An acidic helical surface poses a chemical problem: a binder has to cover charged groups that water already satisfies, and repay that cost with hydrogen bonds, ion pairs and nonpolar packing. The target here is the chromosome partitioning protein ParA from Gammaproteobacteria, possibly just one domain of it. The site is mostly helical and mixes carboxylates with arginines, polar groups and hydrophobic side chains.

Target sequence: MSIQNIRLLLNQLQDEIRTTDLDPETRRMIEDLEAEVQSVHDIDSDDADRDMDGADTTQIAEQATLLETRFAAEHPTAERVMREIINTLARIGI

The starting binder, a nanobody: QVQLVETGGGLVQAGGSLRLSCVASGGSSIIYAVGWFRQAPGKERDFVAGITWSRGRTYYQDSVKGRFTISRDNAKNTVYLQMNSLKPEDTAVYYCKALAVDIDNLFDLYDVWGRGTLVTVSS

In silico complex, binder last:
């Protein structure tokens, strides 16, 4: 449910940076974020407990926060998308 | 409210080393990552290095790779920037920054910047 919102926001990020030449470390940050989000899919099992959302959201939030910090200096629209991801994760992590 | 305080700046000769500290204190906010920035006179703030809190993943601007090391000590709520092989071009005010989430106030997001610590590298 909430992970679908995160994926939609990642699509918005890709749109914001589509024509931007990003330095290699920023590309690595984005790749690391995408990998964390993808790993939530790979853990979707038939276990009844929903504790994976808390752990997965912390790791996604860490990557997203770092990207927000990186974008704040040079890419304000991308930085806003990162803030929306982080806010979404904070609501889930309650 | 969370506060960030930088320490460890000073005057050092080219080729020297300094270790900066960024201490987080106060509040019920969550910090997921910390970035170091620097601002030389007449220039904009530039990203230097960043670290994720739990995993400790690190990222560096190309100009400091191999010379600077970012690390954290979660027990002390502290992030460090070890600066080796310093050059006059590294002269700047160094800031740490986080994006904090206040869990007591409906998950408000806010920027936290330290007040900065001056690093001067003389030739």

All structures and changes in binding described here are computed, and none is measured. Numbering runs sequentially along each chain and follows no antibody scheme. Each candidate is made from, and compared with, the best design so far, called the parent. Edits always refer to the binder.

Q: What does W53R do in CDR2?

A: The candidate is predicted to bind more tightly and becomes the parent. The tryptophan only grazes the target's E62, whereas R53 makes a backbone hydrogen bond to it. The binder's A33 also gains a backbone hydrogen bond to E62, while losing its packing on the target's T65. Arginine plausibly suits the acidic surroundings, though no salt bridge appears.

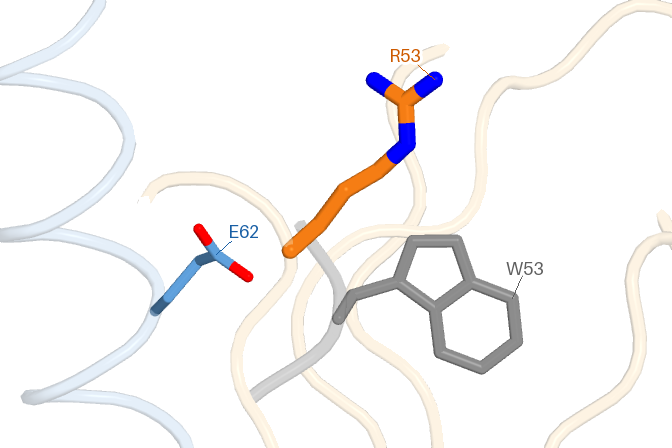
W53R beside the target's E62, with the old side chain gray, the new one orange and target residues blue. Each close-up shows one of several predicted models, with close polar atoms joined by dashes; only those that persist from model to model count as bonds in the text.

Q: How do T52H, R53K and T58E fare together in CDR2?

A: They score far below the parent, and no reliable pose emerges. In the parent, T52 rests against the target's Q59 and E62, R53 bonds to E62, and the binder's T58 makes a backbone hydrogen bond to the target's R28. Histidine adds bulk and glutamate adds negative charge, but their effects cannot be separated.

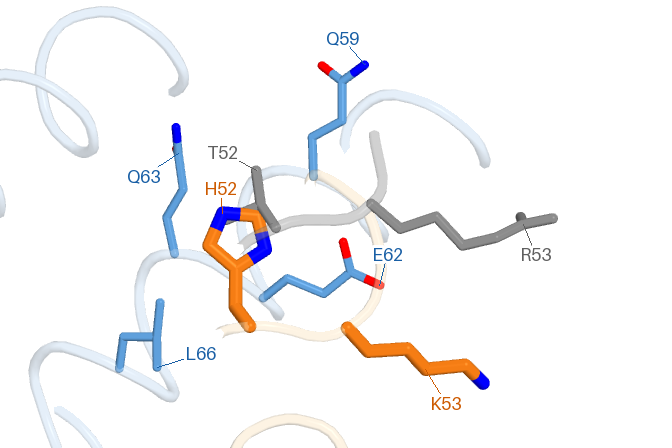
T52H and R53K, with the target's Q59, E62, Q63 and L66.

Q: What follows from A33S in CDR1 with Y59N in CDR2?

A: Predicted binding is much weaker, and the binder cannot be placed with confidence. The parent's A33 sits against the target's E62 and L66. Its Y59 lies across the target's E25, R28, M29 and L66 and hydrogen bonds to D32 and Q63. Asparagine cannot span that patch, and serine puts a hydroxyl near a leucine, so either edit could contribute.

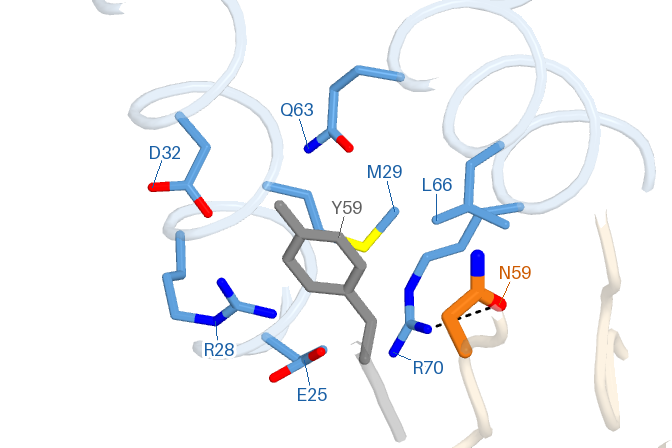
Y59N among the target's E25, R28, M29, D32, Q63 and L66.

Q: What about T52Y alone?

A: This candidate scores far below the parent and has no dependable pose. Threonine fits against the target's Q59 and E62, and a tyrosine ring probably needs more room than that helix face allows.

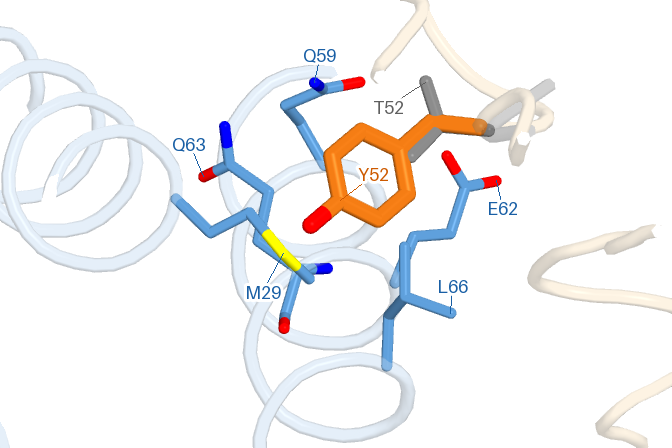
T52Y, with the target's M29, Q59, E62, Q63 and L66.

Q: What happens with L99R in CDR3?

A: The binder is predicted to bind far more weakly, and its placement becomes uncertain. Leucine packs against the target's A61, E62 and T65. Despite the nearby acid, this spot seems to favor a compact nonpolar group over a long, charged one that is costly to bury.

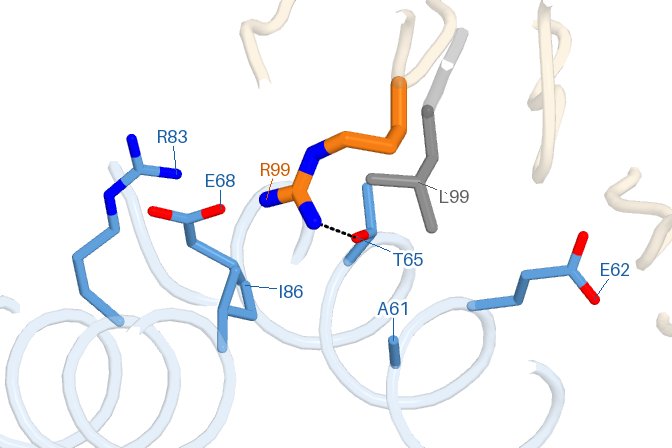
L99R, with the target's A61, E62, T65 and E68.

Q: How does the CDR2 pair S54N and R55K compare?

A: It scores above the parent, and both edits are carried forward. N54 gives up serine's side-chain hydrogen bond to the target's E62, keeps the backbone one, and reaches the target's T58 with a new hydrogen bond. K55 retains the salt bridge to the target's E36 but drops arginine's links to Q59 and D56. In CDR3, the binder's V101 now meets the target's I94. The gain cannot be assigned to either edit alone.

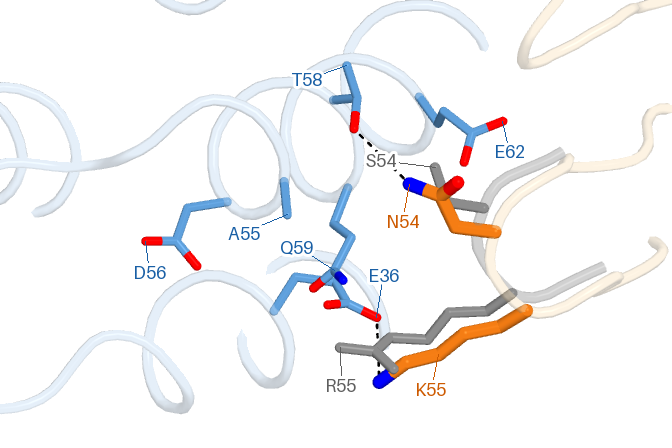
S54N and R55K, with the target's E36, D56, T58, Q59 and E62.

Q: What comes of A33V with the CDR2 edit R57S?

A: Much weaker binding is predicted, with no trustworthy pose. Valine adds branching where alanine lies close to the target's E62 and L66. Serine cannot form the salt bridges that R57 makes with the target's D32 and E36. This candidate alone cannot tell which matters more.

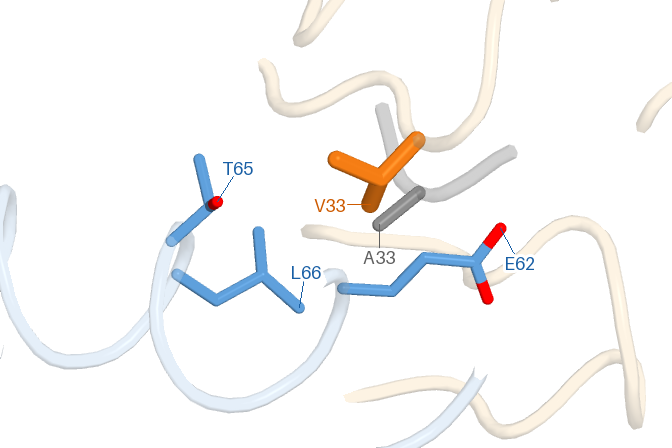
A33V, with the target's E62, T65 and L66.

Q: What is the effect of Y59Q?

A: It scores far below the parent, and the complex cannot be modelled confidently. Glutamine can hydrogen bond, but it lacks the flat ring that covers the target's M29 and L66 while holding a hydroxyl toward D32 and Q63. That double role probably explains why tyrosine suits the position.

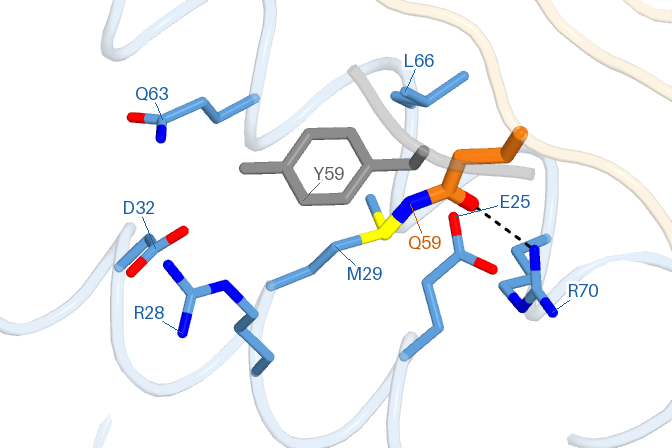
Y59Q among the target's E25, R28, M29, D32, Q63 and L66.

Q: What if A33V and R57S are joined by L109P in CDR3?

A: The candidate is predicted to bind more weakly than the parent. V33 has no stable contact with the target, and the binder's neighboring V34 meets E62, T65 and L66 instead. S57 only brushes the target's Q59, and the binder's N54 loses its hydrogen bonds. P109 exchanges leucine's contact with the target's I94 for I86 and A90. The drop is smaller than without L109P, hinting that proline compensates in part.

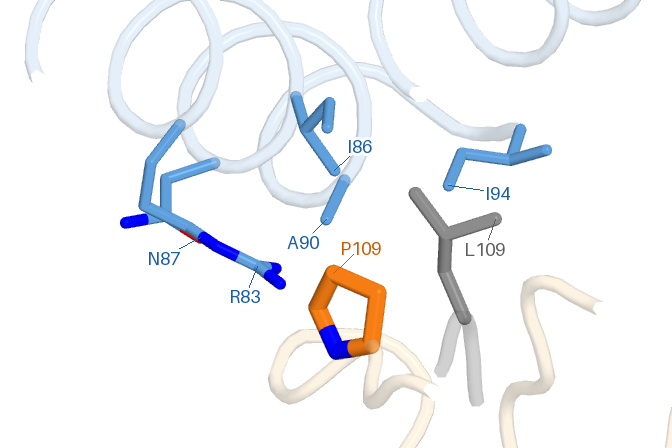
L109P, with the old binder laid onto the new pose and the target's I86, A90 and I94.

Q: Where does the CDR3 edit L106K leave the design?

A: It scores below the parent. Neither leucine nor lysine contacts the target consistently, so local contacts do not explain the result. Farther away, the binder's A33 and R53 lose their backbone hydrogen bonds to the target's E62, suggesting an indirect effect on how the binder sits.

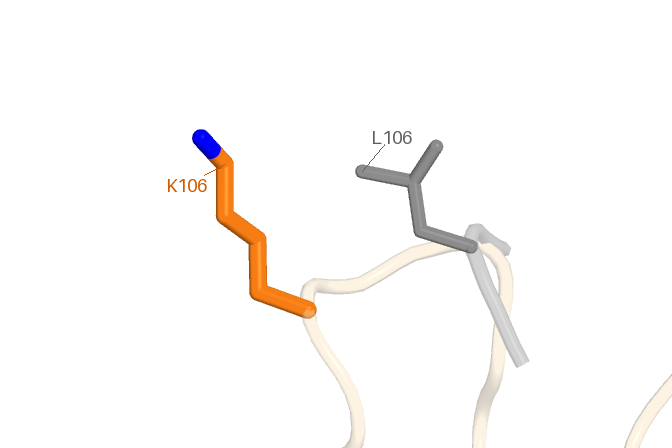
L106K, with the old binder laid onto the new pose and no target residue close enough to draw.

Q: What does A33V do by itself?

A: Predicted binding is far weaker. Alanine's backbone hydrogen bond to the target's E62 disappears, along with its packing on E62 and L66. The binder's N54 also loses its hydrogen bonds, and its R57 loses the salt bridge to the target's D32. Valine seems too bulky for this close approach, and could by itself account for the losses in the earlier candidates containing it.

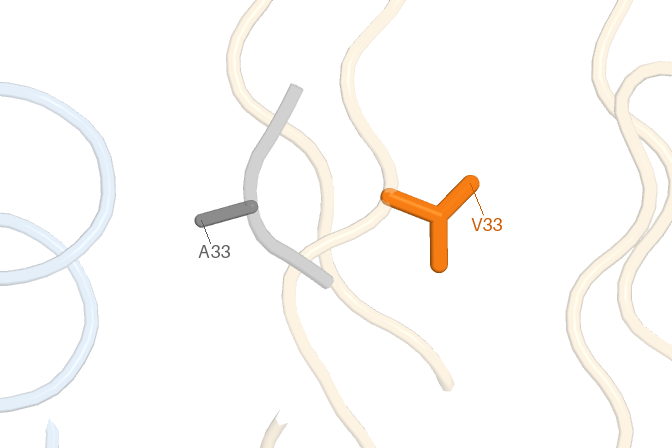
A33V, with the old binder laid onto the new pose and no target residue near enough to show.

Q: How does G35L in CDR1 fare alongside R53K and L109R?

A: The combination scores far below the parent. L35 packs on the target's L66, which glycine hardly reaches, and R109 trades leucine's contact with I94 for a salt bridge to E68 and packing on I86. However, the binder shifts, and both K53 and its A33 lack the parent's backbone hydrogen bonds to the target's E62. The new contacts apparently fail to repay that disruption, though no single edit can be blamed.

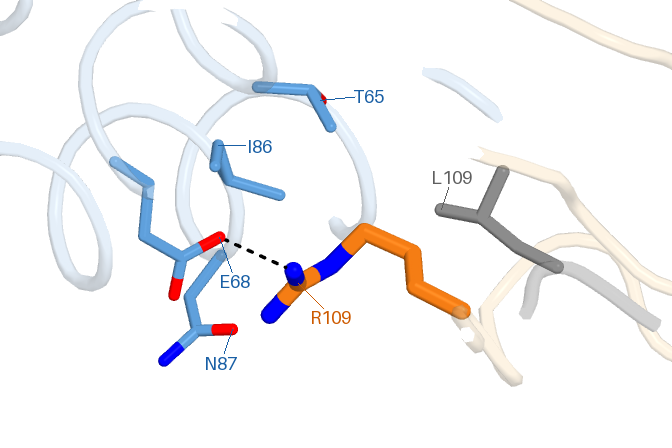
L109R, with the old binder laid onto the new pose and the target's T65, E68, I86 and N87.

Q: What results from R57S, L106K and L109P together?

A: This candidate is predicted to bind more tightly and becomes the parent, with all three edits. S57 replaces arginine's salt bridges with a hydrogen bond to the target's Q59, and the binder's T52 also bonds to Q59. P109 packs on the target's A90 and I94, while K106 lightly touches G93 and I94. The binder's Y32 now packs on I94 and hydrogen bonds to its backbone. These gains seem to outweigh further losses, including the salt bridge from the binder's K97 to the target's E68. Each edit has appeared in a lower-scoring candidate, so context matters, and the credit belongs to the set.

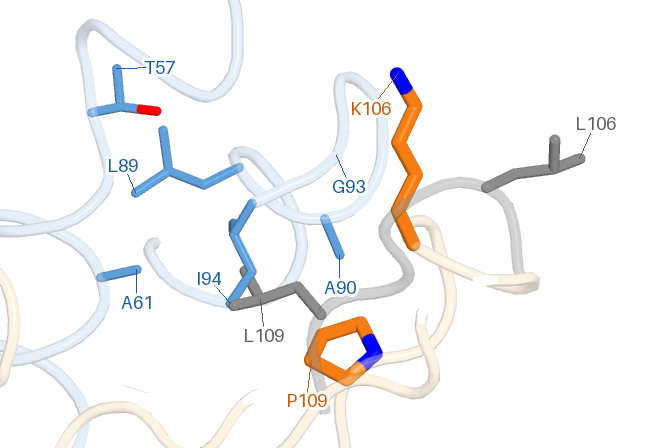
L109P and L106K, with the target's L89, A90, G93 and I94.

Q: What does K106G change?

A: It scores below the parent. Glycine loses lysine's faint contact with the target's G93 and I94, and the binder's L99 and V101 come away from I94 too. The binder's Y32 also loses its hydrogen bond to that residue. A more flexible CDR3 may hold the target's tail less well.

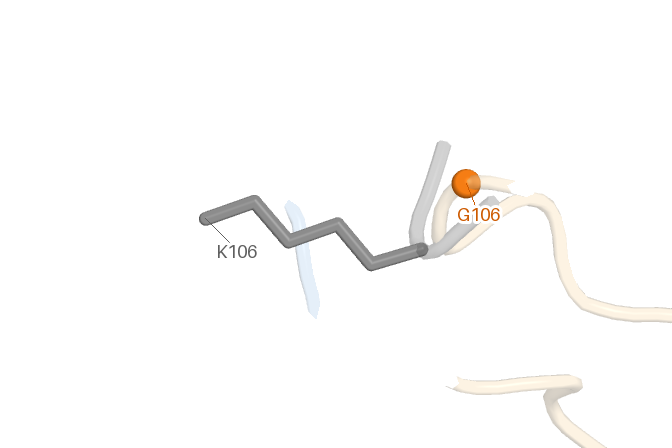
K106G, with the old binder laid onto the new pose and no target residue within drawing range.

Q: What is the outcome of T52S?

A: The candidate is predicted to bind far more weakly. Serine still touches the target's E62 but loses both the hydrogen bond and the packing with Q59, and the binder's S57 loses its bond to Q59 as well. Threonine's methyl group probably fills space and orients the hydroxyl. With the histidine and tyrosine candidates, this suggests a narrow tolerance for size.

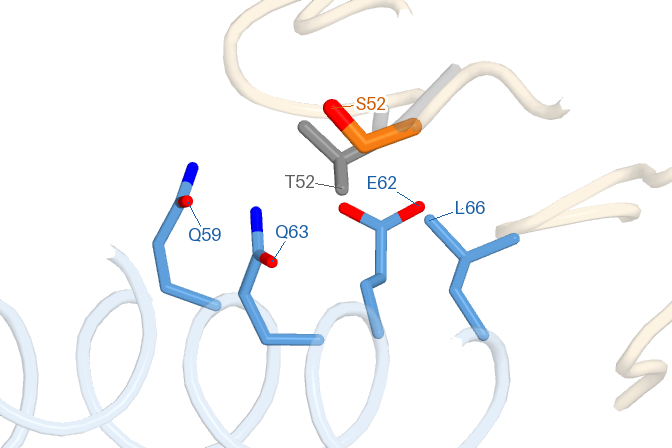
T52S, with the target's Q59, E62, Q63 and L66.

Q: How do G35S and T58S compare with the parent?

A: Together they score below it. S35 only skims the target's L66, as glycine does, and S58 keeps the backbone hydrogen bond to the target's R28. The losses are distant: the binder's L99 leaves the target's I94, and its F107 leaves I92 and G93. Contacts at the edited positions do not explain this.

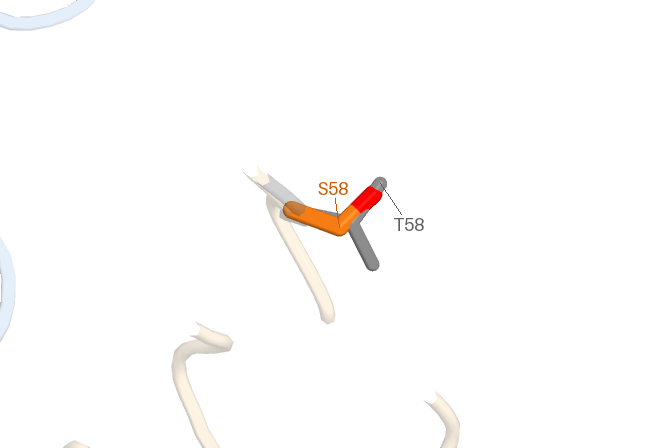
T58S, with no target residue close enough to draw.

The best design carries W53R, S54N, R55K, R57S, L106K and L109P. It is predicted to bind far more tightly than the starting nanobody, and its modelled interface is moderately confident.

Its sequence: QVQLVETGGGLVQAGGSLRLSCVASGGSSIIYAVGWFRQAPGKERDFVAGITRNKGSTYYQDSVKGRFTISRDNAKNTVYLQMNSLKPEDTAVYYCKALAVDIDNKFDPYDVWGRGTLVTVSS

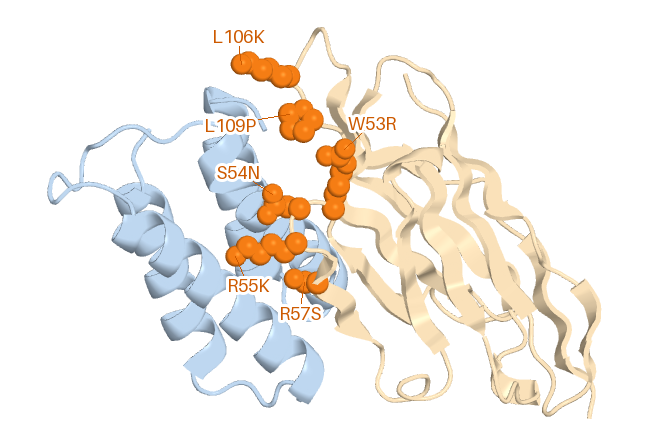
The whole final complex, with the target pale blue, the binder pale orange and the side chains that differ from the start as orange spheres.

The predictions favor a close fit around the target's Q59 and E62. On the binder, that means a small alanine at 33, threonine at 52, and arginine at 53 and asparagine at 54, with 33, 53 and 54 making backbone hydrogen bonds to E62. Tyrosine at 59 supplies both a ring for the target's M29 and L66 and a hydroxyl for D32 and Q63. A positive side chain at 55 pairs with the target's E36, while 57 can be a serine bonded to Q59, at least alongside the CDR3 edits.

At the target's tail, from A90 to I94, the models favor largely nonpolar packing from the binder's Y32, L99, V101, F107 and P109, with lysine preferred to glycine at 106 in that setting. They disfavor branching at binder position 33, a larger or smaller residue at 52, loss of the ring at 59 and arginine at 99. Although the site is acidic, added positive charge is no dependable route to tighter predicted binding, especially where it replaces packing or loosens the hold on the target's E62.